Side-chain substitutions in a minibinder against a Klosneuvirinae DUF2493 protein

The target was a DUF2493 domain-containing protein from Klosneuvirinae, a group of giant viruses. Its site comprised a largely hydrophobic strand and the neighbouring helices and loops, which carried several charged residues.

Target sequence, possibly one domain of the protein: MVNEKHVGIVGYRDYHNYNEFCKIIKEWILKNGNIDMIISGGCKGTDTLAEKYAKENNIPIKLFLPDWDKYGDSAGPIRNKEIVNSSTHLIALPSKKSKGTYTTIQMAKKKKIPIMEKCID

Starting minibinder, 92 residues: LKGVNVMLALDAKSSFILVVIFKNLRMATNLETGKGKMQPIDRDVKATKEEKKYLREASKILYEKYKGYYEIFKGLNSKQRLELIKAVNKKI

Predicted complex (target, then binder):
Amino acid sequence: MVNEKHVGIVGYRDYHNYNEFCKIIKEWILKNGNIDMIISGGCKGTDTLAEKYAKENNIPIKLFLPDWDKYGDSAGPIRNKEIVNSSTHLIALPSKKSKGTYTTIQMAKKKKIPIMEKCID
Amino acid sequence: LKGVNVMLALDAKSSFILVVIFKNLRMATNLETGKGKMQPIDRDVKATKEEKKYLREASKILYEKYKGYYEIFKGLNSKQRLELIKAVNKKI
């Protein structure tokens, strides 16, 4: 059986261009095949675009929500590690202004999962 | 509920989450444990008091509308849960 593709999607929190986002995801699918599950952090920007795409394309979504109450400023990085650990592939859409997305990319490189990295600015 | 988008998702523990989105506001509740209390996902989201109130009211309505899916969901295996989420999301 071909292994399912559980694709983590991470990126810039102020990225709102859905049409561009869809083109990027379609490019990924052309290269890699269909997405079986989208894994998201649930936040604004890239995460929201991924969730919208998942719903419109009938792809199940798994959310790793940040626990701000428990972890404060560390909630994002902790959640992002959980995303990488649950993902077979990563799509990363950083801005040049991003810091957390690049940290997540480094986690994925250490785990040696395939990454598509596309800076959106 | 005009301008409100809704979806179902899994959380890290494979529990069932209702997500409600209005403009830049995104809120979620766990259908098992959340008791209809929508929690904001993001910090520092700009929204008017009226927008926040509208989303909270809409979220209560949508929780009541969809909370029954949890009873079906909890009796399902992992594959069946994914199929339920896909089927419901296509409908809502």

All structures and outcomes were computed rather than measured, so every effect on binding should be read as a prediction.

In the starting model, the binder's first strand paired with target I61 and L63 through the backbone of L10. Binder R26 formed a salt bridge with target E51, the binder loop containing I41 lay against target G42 to K44, and the binder's second helix covered target P60. Each variant was made from, and compared with, the best design so far, termed the reference.

1. R26L with I41P ranked far lower than the starting design. Binder R26, in the third strand, had hydrogen-bonded to target G42 and T48 besides pairing with E51, while binder I41 had rested on target G42, C43 and L65. Leucine cannot make those polar contacts and proline restricts the backbone, but the variant could not be placed reliably, leaving either explanation tentative.

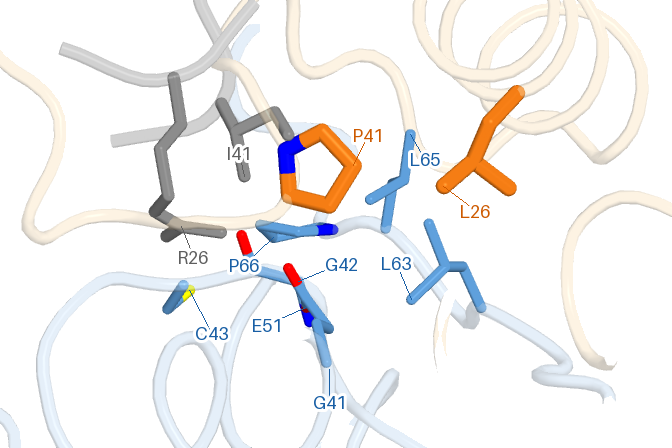
R26L and I41P overlaid on the earlier pose near target G42, C43, E51 and L65, with old side chains gray, new ones orange and target residues blue. Only one of the repeated predictions is pictured each time, with dashes for its possible hydrogen bonds; a bond that most other predictions lack is treated as absent in the text.

2. D11M with L82Y ranked far worse. Binder D11, in the first strand, had only grazed target K62 and L63, whereas L82, in the binder's second helix, had lain against target M37 and P60. Tyrosine may have been too bulky there, although no dependable pose emerged and the two effects were not separated.

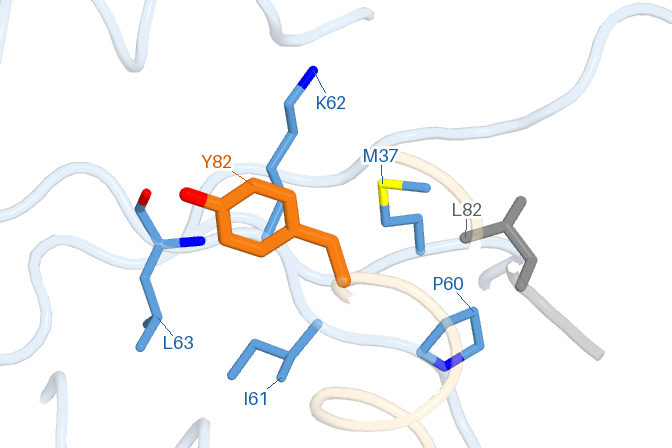
L82Y overlaid on the earlier pose, beside target M37 and P60.

3. The loop substitutions A12L and D42P were predicted to destabilize the complex greatly. Binder A12 had contacted target F64, and binder D42 had formed a salt bridge with target R13 and a hydrogen bond to the K44 backbone. Crowding by leucine or loss of the carboxylate could have been responsible, but the variant's placement was too uncertain to tell.

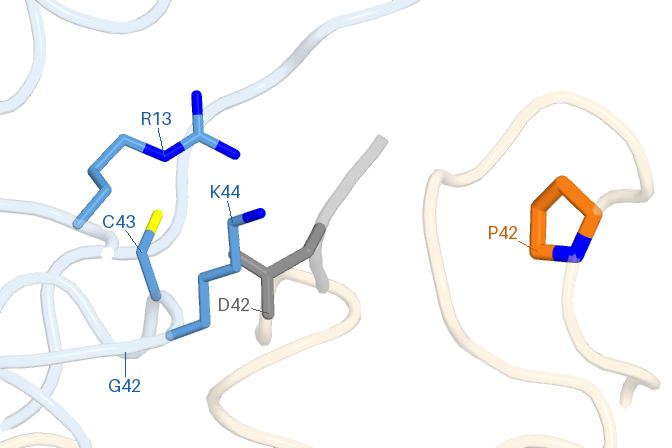
D42P superimposed on the earlier pose, with target R13, G42, C43 and K44.

4. V19M with I41V ranked much lower. Binder V19, in the second strand, had scarcely reached target L63, while binder I41 had covered target G42, C43 and L65. Both positions stayed hydrophobic, yet no reliable arrangement was found, suggesting that size or shape mattered at one or both.

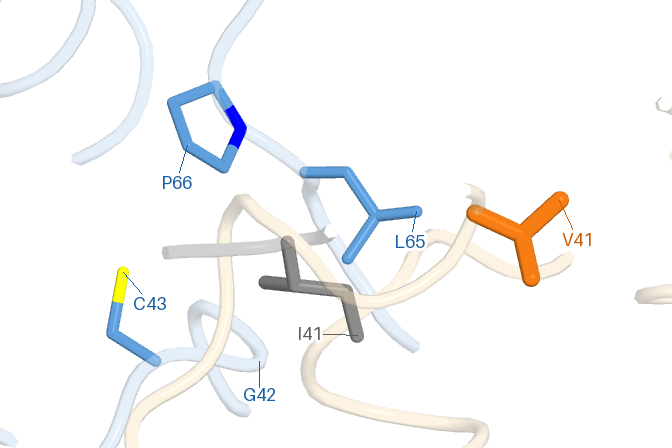
I41V overlaid on the earlier pose, near target G42, C43, L65 and P66.

5. K13N with F22Y ranked far higher, and both substitutions were carried into the new reference. Neither binder position, 13 in a loop or 22 in the second strand, held a steady target contact before or after. Elsewhere, binder S14 gained a hydrogen bond to target K62, and binder I85 settled against target P60. Binder R26 moved its packing from target T48 to E51, while binder M7 and A9 lost packing on target E51 and L63, respectively. An indirect effect on the binder's conformation was plausible, but could not be assigned to either substitution.

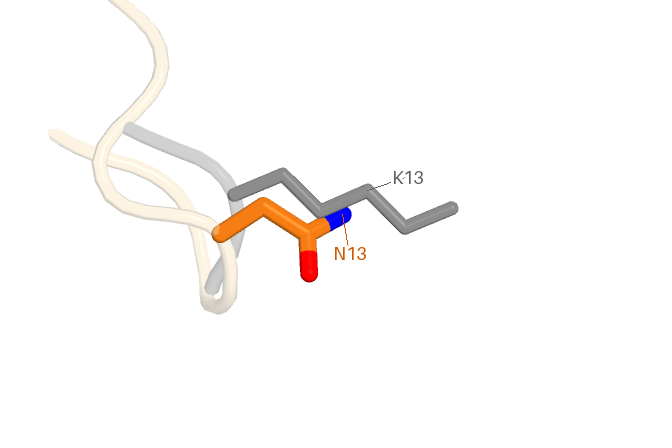
K13N, with no target residue near enough to be drawn.

6. L82F ranked far worse than this new reference. The phenylalanine reached target M37 as well as P60, but binder I85 left target P60 and binder K86 lost its backbone hydrogen bond to target N58. The ring probably disturbed the seating of the helix. Salt bridges gained from binder D42 and R43 to target R13 and D73 evidently did not compensate.

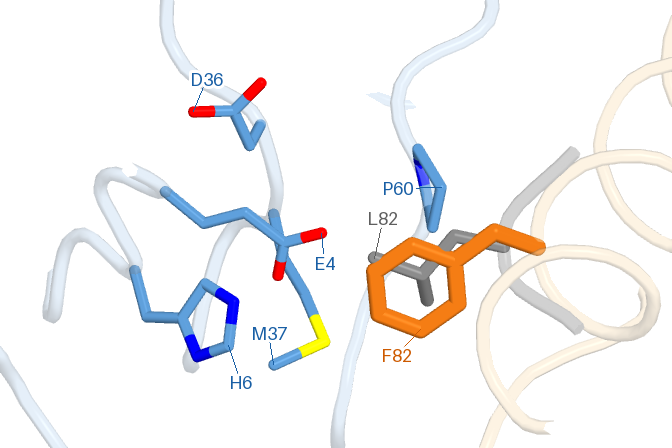
L82F among target E4, H6, D36, M37 and P60.

7. I41K was predicted to destabilize the complex severely. The binder's isoleucine had rested on target G42 and L65, and with lysine there was no trustworthy pose. This lone substitution suggested that a flexible, charged side chain was a poor replacement for branched hydrophobic packing in this loop.

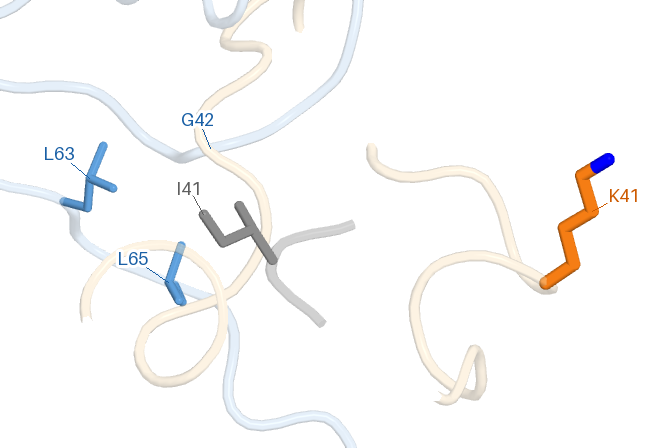
I41K superimposed on the earlier pose, near target G42, L63 and L65.

8. L82I ranked lower. Isoleucine kept the contact with target P60, but binder I85 again lost its own, and gains at binder M7 and D42 did not offset the change. Since the two side chains are isomers, branching close to the backbone may have suited this helix less well than leucine's shape.

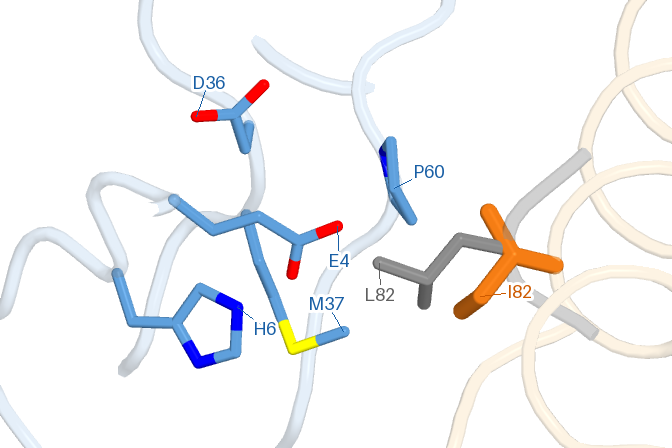
L82I with target M37 and P60 and nearby E4, H6 and D36.

9. A28S ranked better and became the reference. In the binder's third strand, alanine had made no steady target contact, and serine only brushed target L65. Binder N5 gained packing and a hydrogen bond with target K55, and binder V19 now lay against target L63. Binder R26 lost hydrogen bonds to target C43 and T48 and its packing on E51, but kept the salt bridge. A small adjustment of the sheet seemed a likelier cause than serine's own contact.

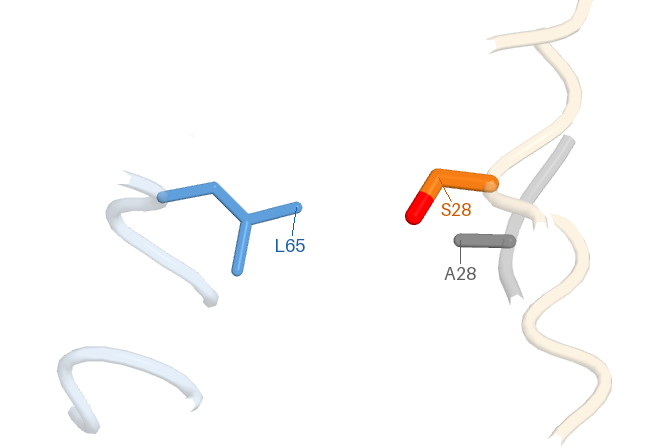
A28S beside target L65.

10. R43V left the ranking essentially unchanged and was not retained. Valine in this binder loop lay against target W68, as arginine had, implying that the contact did not need a positive charge.

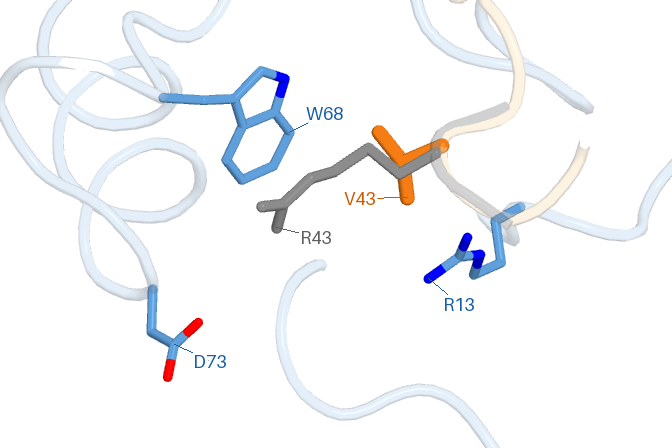
R43V with target R13, W68 and D73.

11. M7Q ranked about level with the reference, which was kept. Methionine in the binder's first strand had packed against target I61, whereas glutamine only skimmed target E51, K55 and I61. That hydrophobic contact therefore appeared to contribute little.

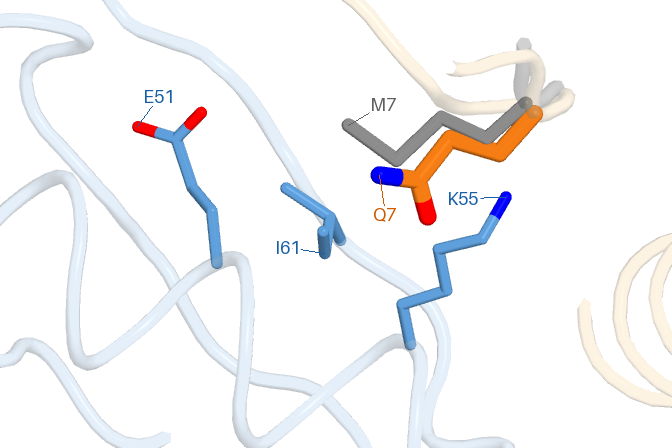
M7Q near target E51, K55 and I61.

12. L10A with R26Y ranked far lower. Binder A10 preserved the backbone pairing with target I61 and L63 and still touched K62. Binder Y26 kept the packing on target G42 and L65, but lost the hydrogen bond to G42 and replaced the E51 salt bridge with a hydrogen bond. Binder N5 also left target K55, and binder K86 lost its bond to target N58. The missing charge, the smaller side chain at position 10, or both could explain the decline.

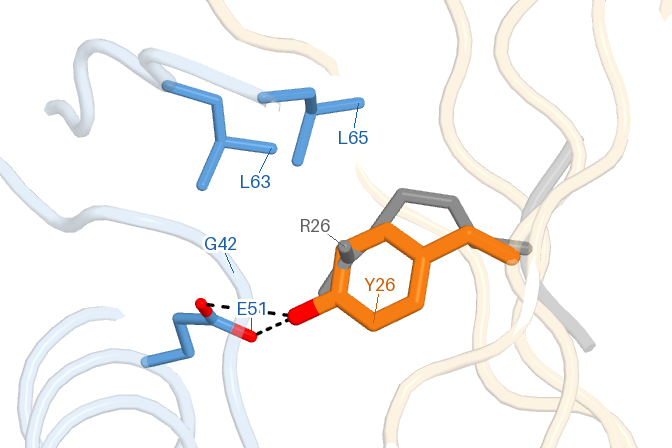
R26Y with target G42, E51, L63 and L65.

13. Together, D11E and D44A were predicted to destabilize the complex greatly. Binder D11 had been marginal to the interface, while D44, in a binder loop, had formed a salt bridge with target R13. Neither replacement held a steady contact. The binder shifted, and its A9, S14 and V19 lost their contacts along target I61 to L63. The local changes did not reveal which substitution caused this movement.

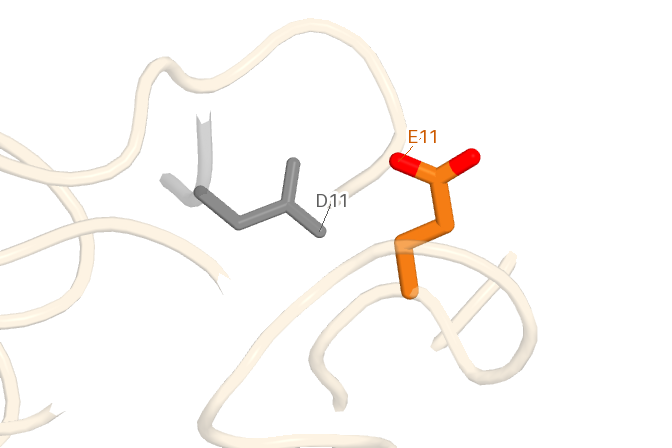
D11E with the old binder overlaid on the new pose and no target residue close enough to be drawn.

14. A12R with D44S ranked about the same as the reference and was not adopted. Binder R12 retained the backbone bond to target L63 and the packing on F64, adding a hydrogen bond to the target's L65 backbone and a salt bridge with its E82. Binder S44 lost the bridge to target R13. Either gain and loss cancelled, or neither mattered much, in which case D11E was the likelier cause of the preceding result.

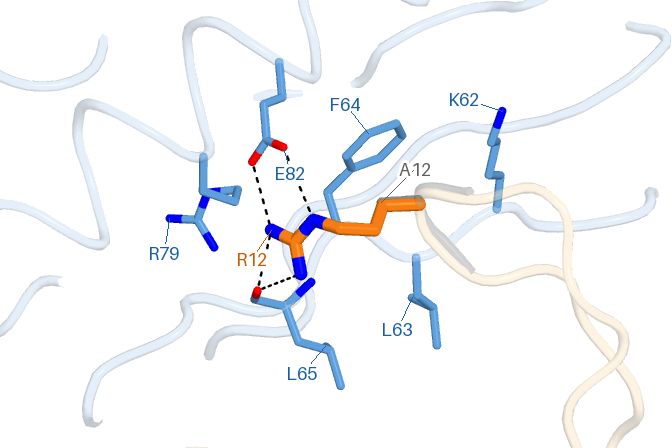
A12R near target L63, F64, L65 and E82.

15. L10T with R26D ranked much worse. Binder T10 maintained the strand pairing but no longer packed against target K62, and binder D26 placed a negative charge beside target E51. Binder N5 and V19 lost contacts, while its M7 and I17 gained others. Repulsion in place of a salt bridge was a reasonable explanation, though position 10 had again changed at the same time.

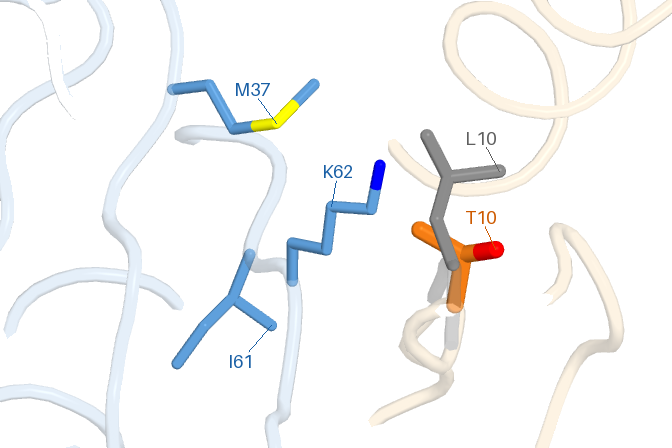
L10T beside target M37, I61 and K62.

16. K37L with R43A made no appreciable difference to the ranking, and the reference stood. Position 37, in the binder's fourth strand, traded a glancing contact with target D67 for one with L65, and binder A43 lost contact with target W68. Binder I41 gained a backbone hydrogen bond with target K44, while binder V19 left target L63 and binder R26 lost its bridge to target E51. That bridge alone thus seemed insufficient to explain the earlier outcomes involving R26.

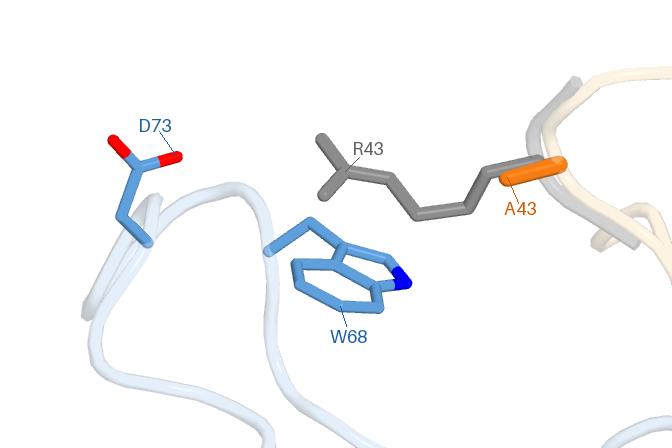
R43A with target W68 and D73.

17. V6E ranked on a par with the reference and was not carried forward. Valine in the binder's first strand had made a backbone hydrogen bond to target K55. Glutamate hardly reached that lysine and formed no salt bridge, despite its complementary charge. A new backbone bond between binder I41 and target K44 may have balanced the loss.

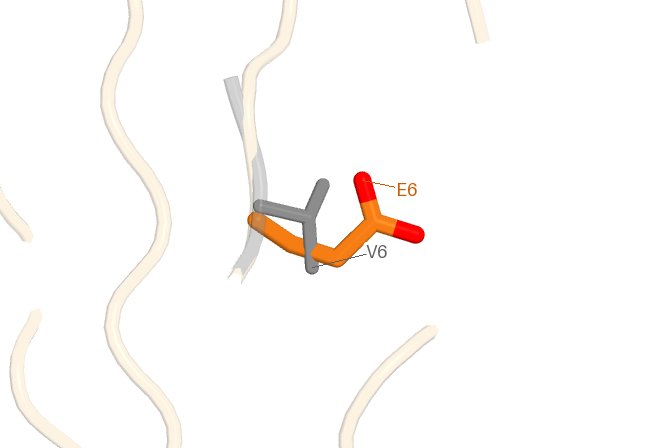
V6E, with no target residue within drawing range.

18. V19F with I41A ranked far below the reference. Binder V19 had lain against target L63, and binder I41 against target C43 and K44. Like every other variant that replaced I41, this one could not be positioned with confidence. Alanine may have removed needed packing, although crowding by phenylalanine was also possible.

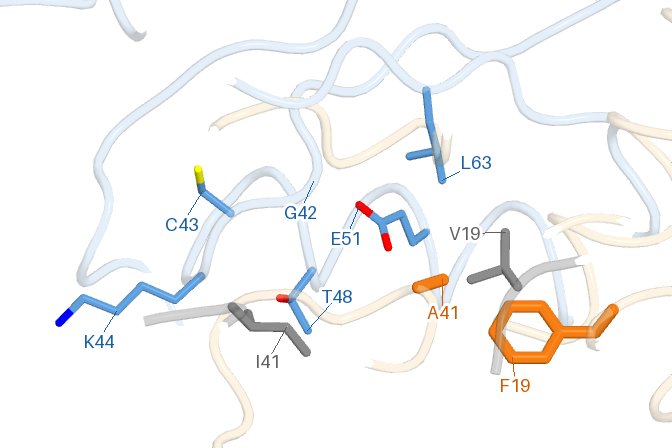
V19F and I41A overlaid on the earlier pose, near target G42, C43, K44 and L63.

19. L1M with S28T left the ranking about where it was, and neither substitution was kept. The binder's first residue made no steady target contact in either form. Binder T28 lightly touched target L63 and L65, and packing on L63 passed from binder V19 to binder R26. Position 28 apparently accommodated either small hydroxyl-bearing side chain.

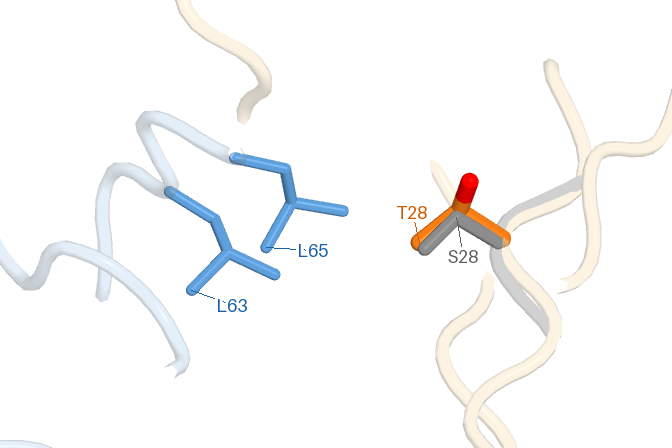
S28T beside target L63 and L65.

The best design overall was variant 9, which carried K13N, F22Y and A28S. It ranked far higher than the starting design, and its interface was predicted with confidence.

Final sequence: LKGVNVMLALDANSSFILVVIYKNLRMSTNLETGKGKMQPIDRDVKATKEEKKYLREASKILYEKYKGYYEIFKGLNSKQRLELIKAVNKKI

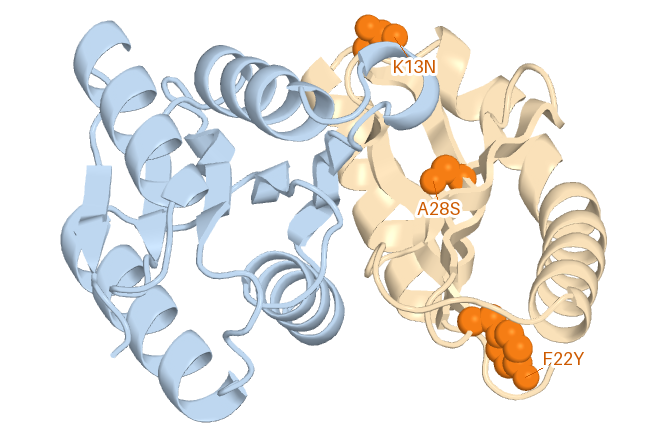
The whole final complex, with the target pale blue, the binder pale orange and the side chains changed by K13N, F22Y and A28S as orange spheres.

Taken together, the predictions favored a binder that paired its backbone, at L10 and A12, with target I61 and L63, and flanked this pairing with closely fitting hydrophobic side chains. The clearest preferences were isoleucine at binder position 41, against the target loop around C43, and leucine at binder position 82, which covered target P60 alongside binder I85 and K86. Leucine at binder position 10, over target K62, and arginine at 26, near target G42 and E51, were also favored, although they were only varied in combinations. The gains came from positions with little or no direct contact: binder N13 and Y22 as a pair, and a small hydroxyl-bearing residue at 28. Binder positions 6, 7, 37 and 43 tolerated the replacements tried, without benefit. The predictions argued against lysine at binder position 41 and aromatic or beta-branched residues at 82 and, less certainly, against shrinking I41, placing proline at 41 or 42, or setting an acidic side chain next to target E51.